Side-chain swaps in an antibody against an HPr family phosphocarrier protein

The starting design was an antibody Fv modelled against an HPr family phosphocarrier protein from an uncultured Blautia species, its heavy-chain loops covering a largely hydrophobic patch. All structures and binding effects described here were computed, not measured. Numbering runs sequentially along each chain.

Target: MISKHIKFNSVEEITEFVNMMSRQGYNADLSRGSFIVDAKSILGVIALGLGQIIRMDIYLDKQATAYDVEQTFTKYYA

Starting design: VH: EVQLVESGGGLVQPGGSLRLSCAASGYTFSNHAIHWVRQAPGKGLEWVGYNLAYFGTSNYNEKFKGRFTISSDKSKNTAYLQMNSLRAEDTAVYYCSRDSNTPSSDYWGQGTLVTVSS VL: DIQMTQSPSSLSASVGDRVTITCRASQATYNNLAWYQQKPGKAPKLLIYSANRLQTGVPSRFSGSGSGTDFTLTISSLQPEDFATYYCQEFALLTITFGQGTKVEIK

In silico complex, binder last:
Amino acid sequence: MISKHIKFNSVEEITEFVNMMSRQGYNADLSRGSFIVDAKSILGVIALGLGQIIRMDIYLDKQATAYDVEQTFTKYYA
Amino acid sequence: EVQLVESGGGLVQPGGSLRLSCAASGYTFSNHAIHWVRQAPGKGLEWVGYNLAYFGTSNYNEKFKGRFTISSDKSKNTAYLQMNSLRAEDTAVYYCSRDSNTPSSDYWGQGTLVTVSS
Amino acid sequence: DIQMTQSPSSLSASVGDRVTITCRASQATYNNLAWYQQKPGKAPKLLIYSANRLQTGVPSRFSGSGSGTDFTLTISSLQPEDFATYYCQEFALLTITFGQGTKVEIK
Repeated sequence: MISKHIKFNSVEEITEFVNMMSRQGYNADLSRGSFIVDAKSILGVIALGLGQIIRMDIYLDKQATAYDVEQTFTKYYA
Repeated sequence: EVQLVESGGGLVQPGGSLRLSCAASGYTFSNHAIHWVRQAPGKGLEWVGYNLAYFGTSNYNEKFKGRFTISSDKSKNTAYLQMNSLRAEDTAVYYCSRDSNTPSSDYWGQGTLVTVSS
Repeated sequence: DIQMTQSPSSLSASVGDRVTITCRASQATYNNLAWYQQKPGKAPKLLIYSANRLQTGVPSRFSGSGSGTDFTLTISSLQPEDFATYYCQEFALLTITFGQGTKVEIK
């Protein structure tokens, strides 16, 4: 499991993120406090809000590495 | 416990209007979208659209754009479906459901019947 | 838009039978597929989400499988309470599509 903090500044960024996450074989949860959503749920991620520090917990599959996650999602890091 | 209760169904003439309500309780209303889904007698489920109260945003099945409006009131924990220019083929049970944020609908209301008839 | 096609439209089965229902998407999906059970006069009930995950409180005789375009709901040993109509549902980014339904009847 890899944990990072991310932030979204627009709904367009959220759409881009969810599209990218949906192409991955691994799963992730996004959370703000006790509010947890599936990272592949655009309506859930939108509900987490803009400008908020969001925790991303990634559960790697056999094909992906920590380096792959870094290359894919670093633009969203808070 | 999560509960959704639809209301506002009834008999209406073609060309008429009707507003349905979905009263939600047992969770933080703005954290989950509310979907409207209808089912004509003897037919399958048909998605109408959603409202996400956090942003006050809605999206629709293209079939209903221009006639149906989906909205919410956060202060009342209530979603609404405004139906205008009703036709006989709009006769259905209308359900609201909660988006689980795991792309599924985990809680559903009991449904409210809308009958469009002369 | 993605179209969802269920097979069969109806089937007759006996208690204890293994039942298989399929759902095919017109385009590849990312496993955002759910299965619902609906009994006459009742709201749908969520059984399976994310293609293969069992909803809390659903009996383990229900299972989901598949990915991409082809998905299957299986009931390993049909019980009297399982006679109902079953719907698949695919969740695109901002839109939802249901399959046409599969009615499971008593033989």

Heavy-chain CDR-H2 lay over target L43, I46, A47, G49 and L50. In CDR-H3, N101 made a backbone hydrogen bond with target strand residue D38. The light chain reached target S22, R23, I42 and L43. Each round altered the best design so far, called the parent.

In the first round, with heavy-chain L to R at position 52 and light-chain R to N at position 53, predicted binding got much worse. No reliable pose emerged. Heavy-chain L52 had rested on target I46 and A47, probably a poor setting for a charge, while light-chain R53 had only grazed target N27.

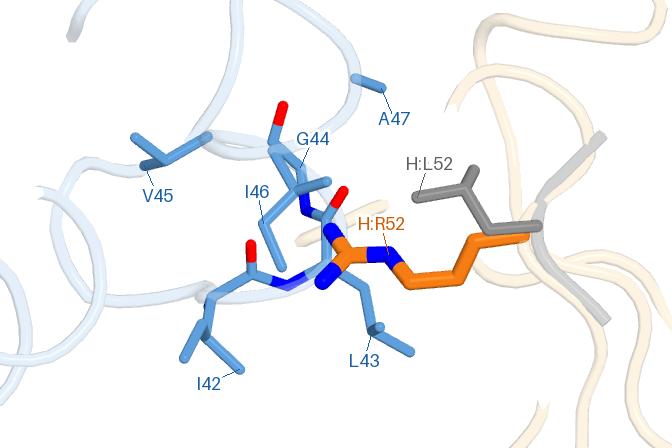
Heavy-chain L to R at position 52, overlaid on the parent pose near target I46 and A47, with the old side chain gray, the new orange and the target blue. Dashes in these pictures mark polar contacts in a single prediction; the description keeps to bonds found in a majority of the models.

After heavy-chain T to I at position 57 and light-chain Y to S at position 30, predicted affinity was higher, and this became the parent. The isoleucine brought CDR-H2 into light contact with target I46, while the CDR-L1 serine gave up tyrosine's packing on target S22 and R23. Light-chain F91 and L94 also lost packing, so the contacts did not readily explain the gain.

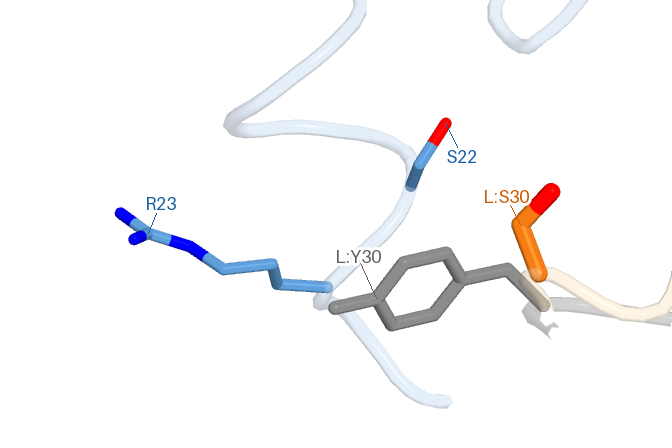
Light-chain Y to S at position 30, beside target S22 and R23.

The variant with heavy-chain F to T at position 55, N to I at 101 and P to Y at 103 was predicted to bind far worse. It had no dependable pose. The swaps removed an aromatic ring from target I46 and L50 and altered both CDR-H3 residues lying against target D38.

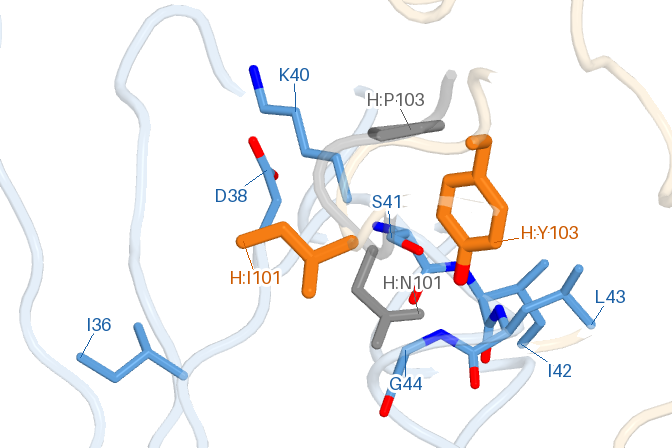
Heavy-chain N to I at position 101 and P to Y at 103, overlaid on the parent pose near target D38, S41 and G44.

Against the parent, heavy-chain L to I at position 52 with T to L at 102 was computed to be worse. The antibody sat differently. Residue 52 exchanged target I46 and A47 for L43, and residue 102 brushed target K40 and I42 instead of D38.

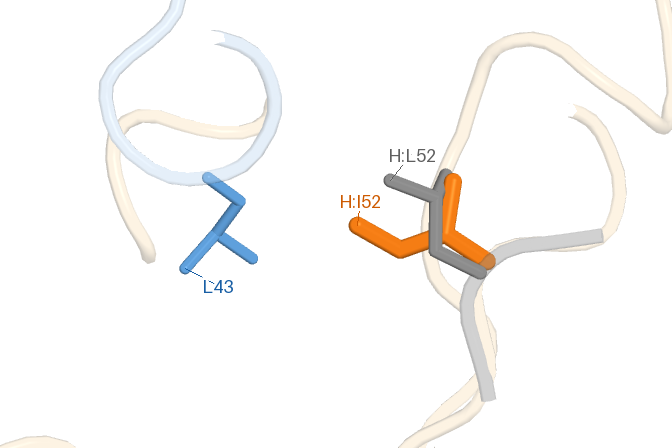
Heavy-chain L to I at position 52 near target L43, with the parent overlaid on the new pose.

With heavy-chain N to K at position 31 and Y to T at 50, plus light-chain L to P at 93, predicted binding fell sharply. The placement became uncertain. Heavy-chain N31 had packed on target F35 and Y50 on L43, and light-chain L93 on target V18 and I42. Shorter residues at 50 and 93 may have left hydrophobic surface uncovered.

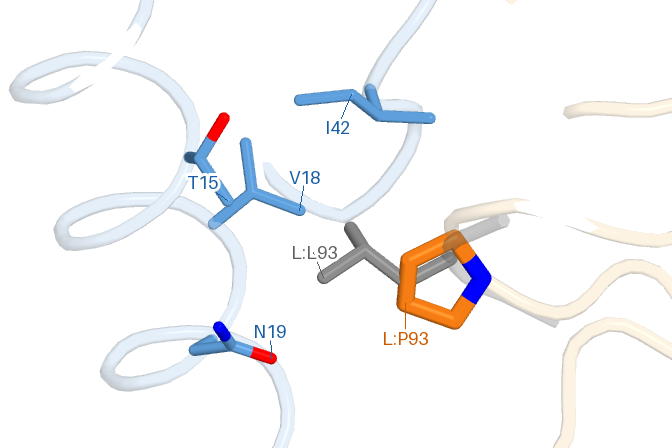
Light-chain L to P at position 93, overlaid on the parent pose near target V18 and I42.

After heavy-chain N to D at position 31 and H to S at 35, expected affinity was much lower. Both CDR-H1 positions lost touch with the target, at F35 and L43 respectively. The pose shifted, and heavy-chain N101 lost a hydrogen bond to the target G44 backbone.

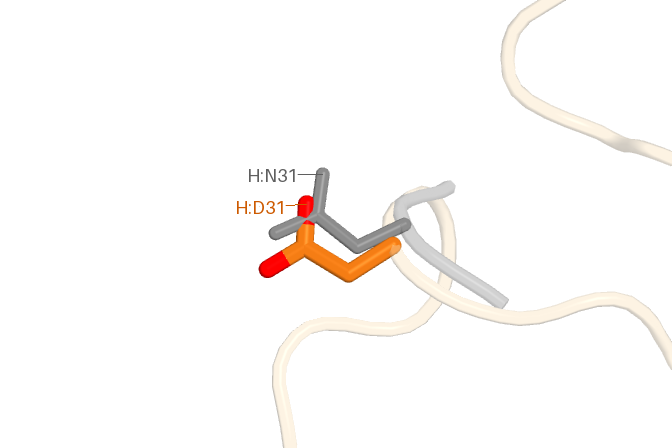
Heavy-chain N to D at position 31, with the parent overlaid on the new pose and no target residue close enough to draw.

The variant with heavy-chain S to T at position 30, Y to F at 54 and D to F at 99 was modelled as binding far worse. No credible pose was found. The first two swaps were conservative, near target A47 and G49. The third replaced a small CDR-H3 acid beside target S41 and L43 with a ring that may not have fitted.

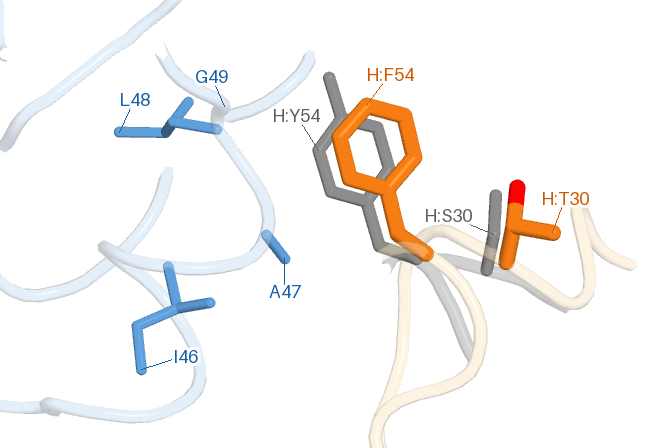
Heavy-chain S to T at position 30 and Y to F at 54, overlaid on the parent pose near target A47 and G49.

Relative to the parent, heavy-chain H to W at position 35 with D to E at 99 was predicted to be far worse. The complex did not settle. Both original residues had just reached target L43 and both replacements were larger, suggesting little spare room there.

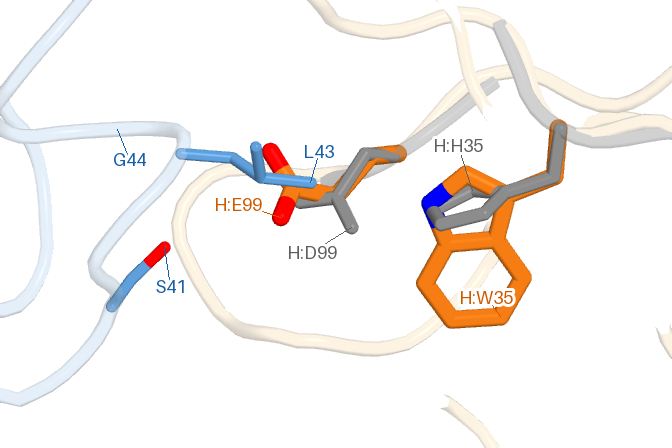
Heavy-chain H to W at position 35 and D to E at 99, overlaid on the parent pose near target S41 and L43.

With heavy-chain T to D at position 102 and P to G at 103, predicted binding got much worse. The pose was unreliable. Both residues had adjoined target D38, so the new acid may have been repelled, while glycine probably loosened CDR-H3.

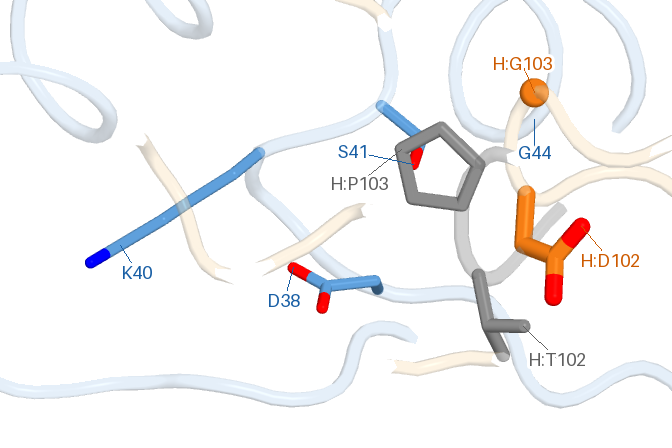
Heavy-chain T to D at position 102 and P to G at 103, near target D38 and S41.

After heavy-chain Y to E at position 50 and light-chain S to F at position 30, computed affinity was far lower. No convincing pose remained. Glutamate replaced the ring covering hydrophobic target L43 with a charge. This seemed the likelier cause, since the starting design had accommodated an aromatic at light-chain position 30.

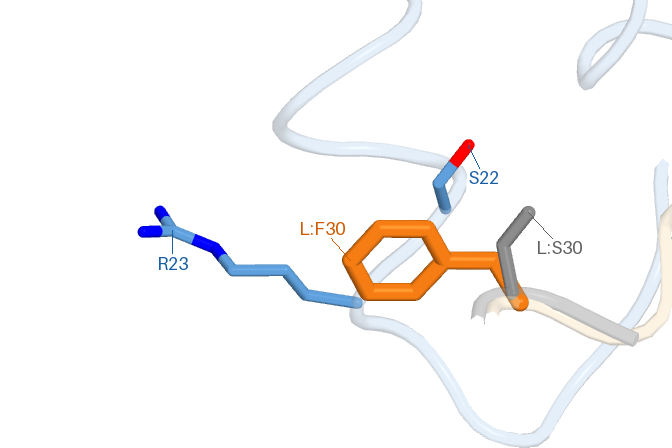
Light-chain S to F at position 30, overlaid on the parent pose near target S22 and R23.

The variant with heavy-chain N to W at position 31, Y to F at 54 and N to H at 101 was expected to bind much worse. It could not be placed reliably. Rings replaced the compact amides against target F35, V37 and G44, possibly crowding the strand edge.

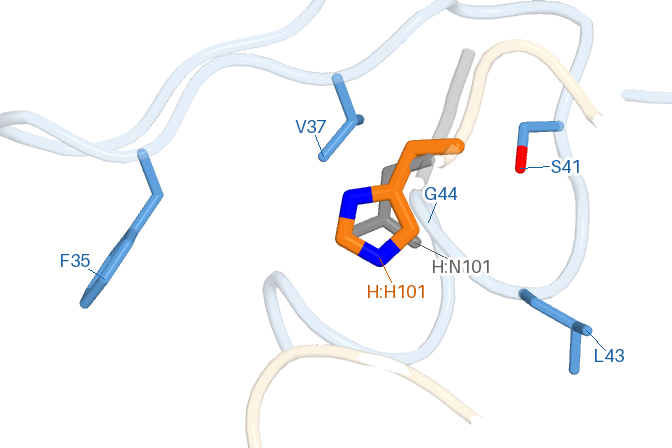
Heavy-chain N to H at position 101, near target V37 and G44.

Against the parent, heavy-chain S to T at position 30, L to Q at 52 and Y to L at 54 were together predicted to be better, and were carried forward. T30 still grazed target A47. Q52 packed on target L43 and I46, and L54 on A47 rather than G49. Heavy-chain F55 gained target G49, and I57 gained V11. CDR-H2 appeared to fit more closely, though no single swap could be credited.

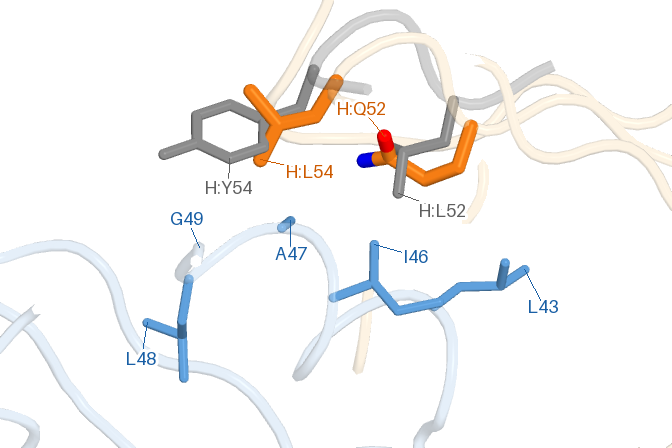
Heavy-chain L to Q at position 52 and Y to L at 54, near target L43, I46 and A47.

With light-chain L to N at position 93 and T to R at 95, predicted binding got worse. The polar asparagine lost leucine's packing on target V18, N19 and I42, and the arginine found no steady partner. Their CDR-L3 neighbours F91 and L94 moved onto target I42, apparently without fully compensating.

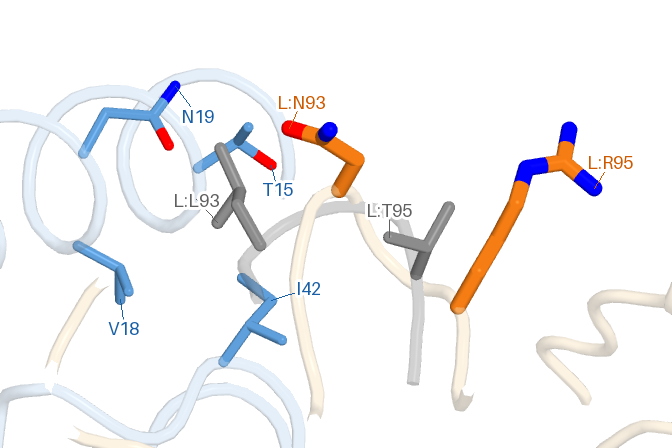
Light-chain L to N at position 93 and T to R at 95, near target V18, N19 and I42.

After heavy-chain A to P at position 53, with light-chain L to N at 93 and I to V at 96, predicted affinity was about the same, and the parent stayed. None of these residues held the target steadily. Light-chain F91 gained target I42 and L43, and heavy-chain Q52 gained target A47, perhaps offsetting the lost leucine.

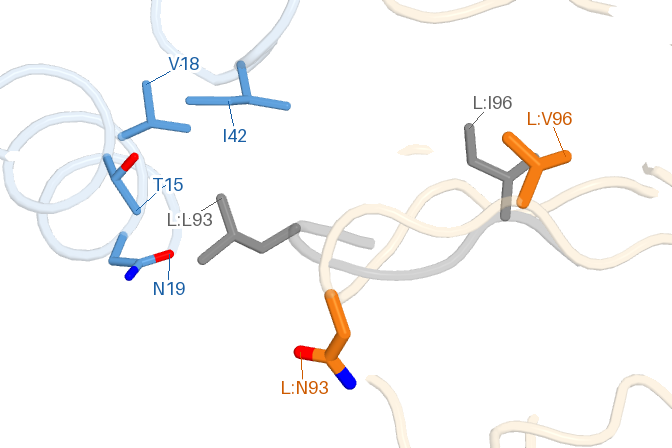
Light-chain L to N at position 93 and I to V at 96, near target V18 and I42.

The variant with heavy-chain N to H at position 31 and light-chain S to Y at position 30 was predicted to bind much like the parent, which was retained. Histidine kept the packing on target F35, and tyrosine regained target S22 and R23 without evident benefit.

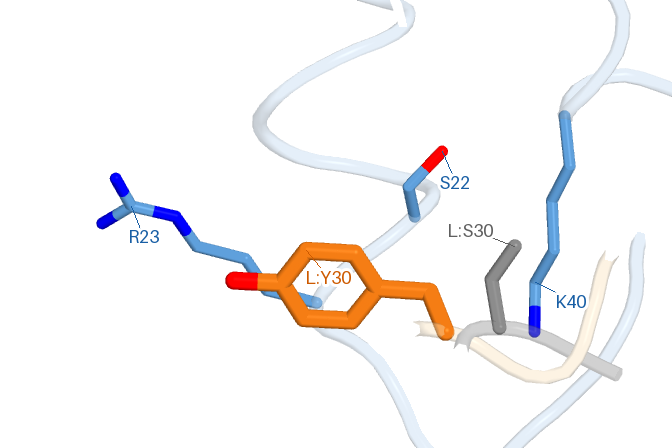
Light-chain S to Y at position 30, near target S22, R23 and K40.

Compared with the parent, heavy-chain N to H at position 31 and Q to L at 52, with light-chain L to S at 93, was computed to be far worse. Histidine again held target F35. Leucine traded target L43 for A47, and serine only skimmed target I42. With the histidine previously tolerated, suspicion fell on the other two swaps.

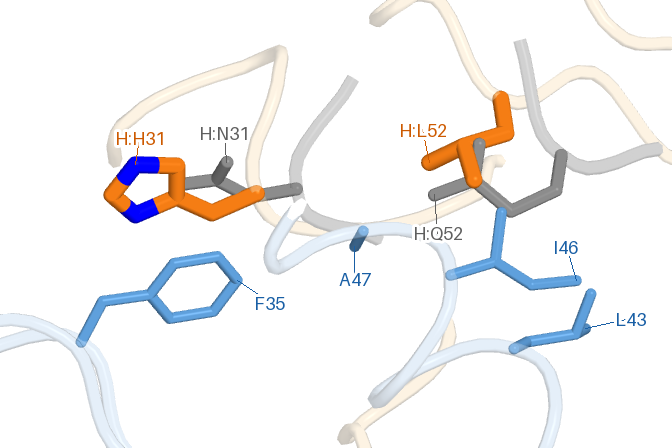
Heavy-chain N to H at position 31 and Q to L at 52, near target F35, L43, I46 and A47.

With heavy-chain F to Q at position 55 and N to R at 101, plus light-chain L to Q at 93, predicted binding dropped steeply. No trustworthy pose resulted. Polar glutamines replaced hydrophobic cover on target I46, L50 and I42, and arginine was probably too long for the space by target G44.

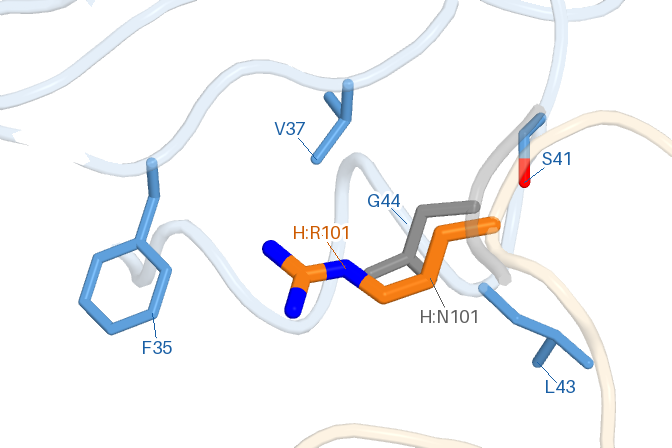
Heavy-chain N to R at position 101, near target V37 and G44.

After heavy-chain A to I at position 33 and Q to F at 52, expected affinity was much lower. The pose was again doubtful. Both residues had packed on target L43, and bulkier replacements may have crowded it.

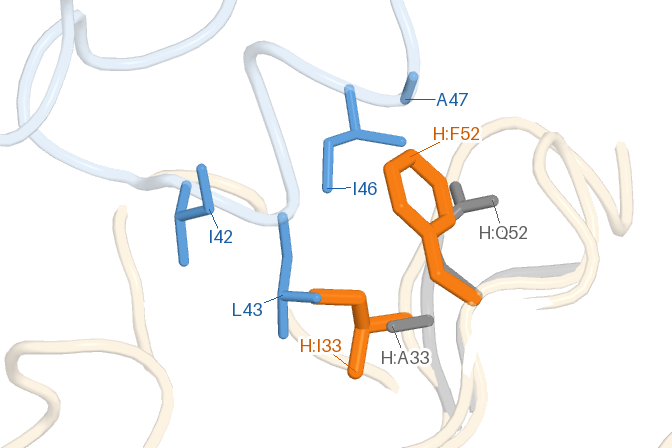
Heavy-chain A to I at position 33 and Q to F at 52, overlaid on the parent pose near target L43 and I46.

The best design came from the twelfth round, with a confidently modelled interface and far better predicted binding than the start. It carried heavy-chain T30, Q52, L54 and I57, and light-chain S30.

Final design: VH: EVQLVESGGGLVQPGGSLRLSCAASGYTFTNHAIHWVRQAPGKGLEWVGYNQALFGISNYNEKFKGRFTISSDKSKNTAYLQMNSLRAEDTAVYYCSRDSNTPSSDYWGQGTLVTVSS VL: DIQMTQSPSSLSASVGDRVTITCRASQATSNNLAWYQQKPGKAPKLLIYSANRLQTGVPSRFSGSGSGTDFTLTISSLQPEDFATYYCQEFALLTITFGQGTKVEIK

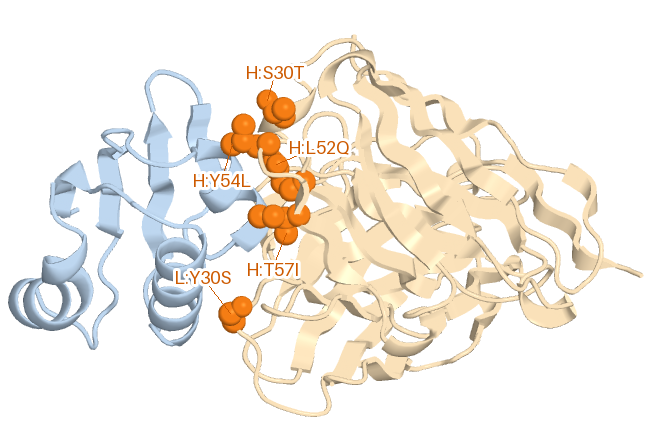
The final complex, with the target pale blue, the antibody pale orange and the changed side chains as orange spheres.

Although grouped swaps left individual contributions uncertain, the predictions favored a close fit around target L43, with small A33, aromatic Y50, unbranched Q52 and short D99 on the heavy chain. They favored hydrophobic heavy-chain L54, F55 and I57 over target V11, I46, A47 and L50, and compact N101 and rigid P103 beside target D38, S41 and G44. Light-chain L93 suited target V18 and I42, though its loss could be offset, and light-chain N32 hydrogen-bonded to the target K40 backbone. Heavy-chain position 31 accepted asparagine or histidine, and light-chain position 30 serine or tyrosine. The predictions argued against added bulk around target L43 and G44, new charges on the hydrophobic patch, and an acidic, more flexible CDR-H3 beside target D38.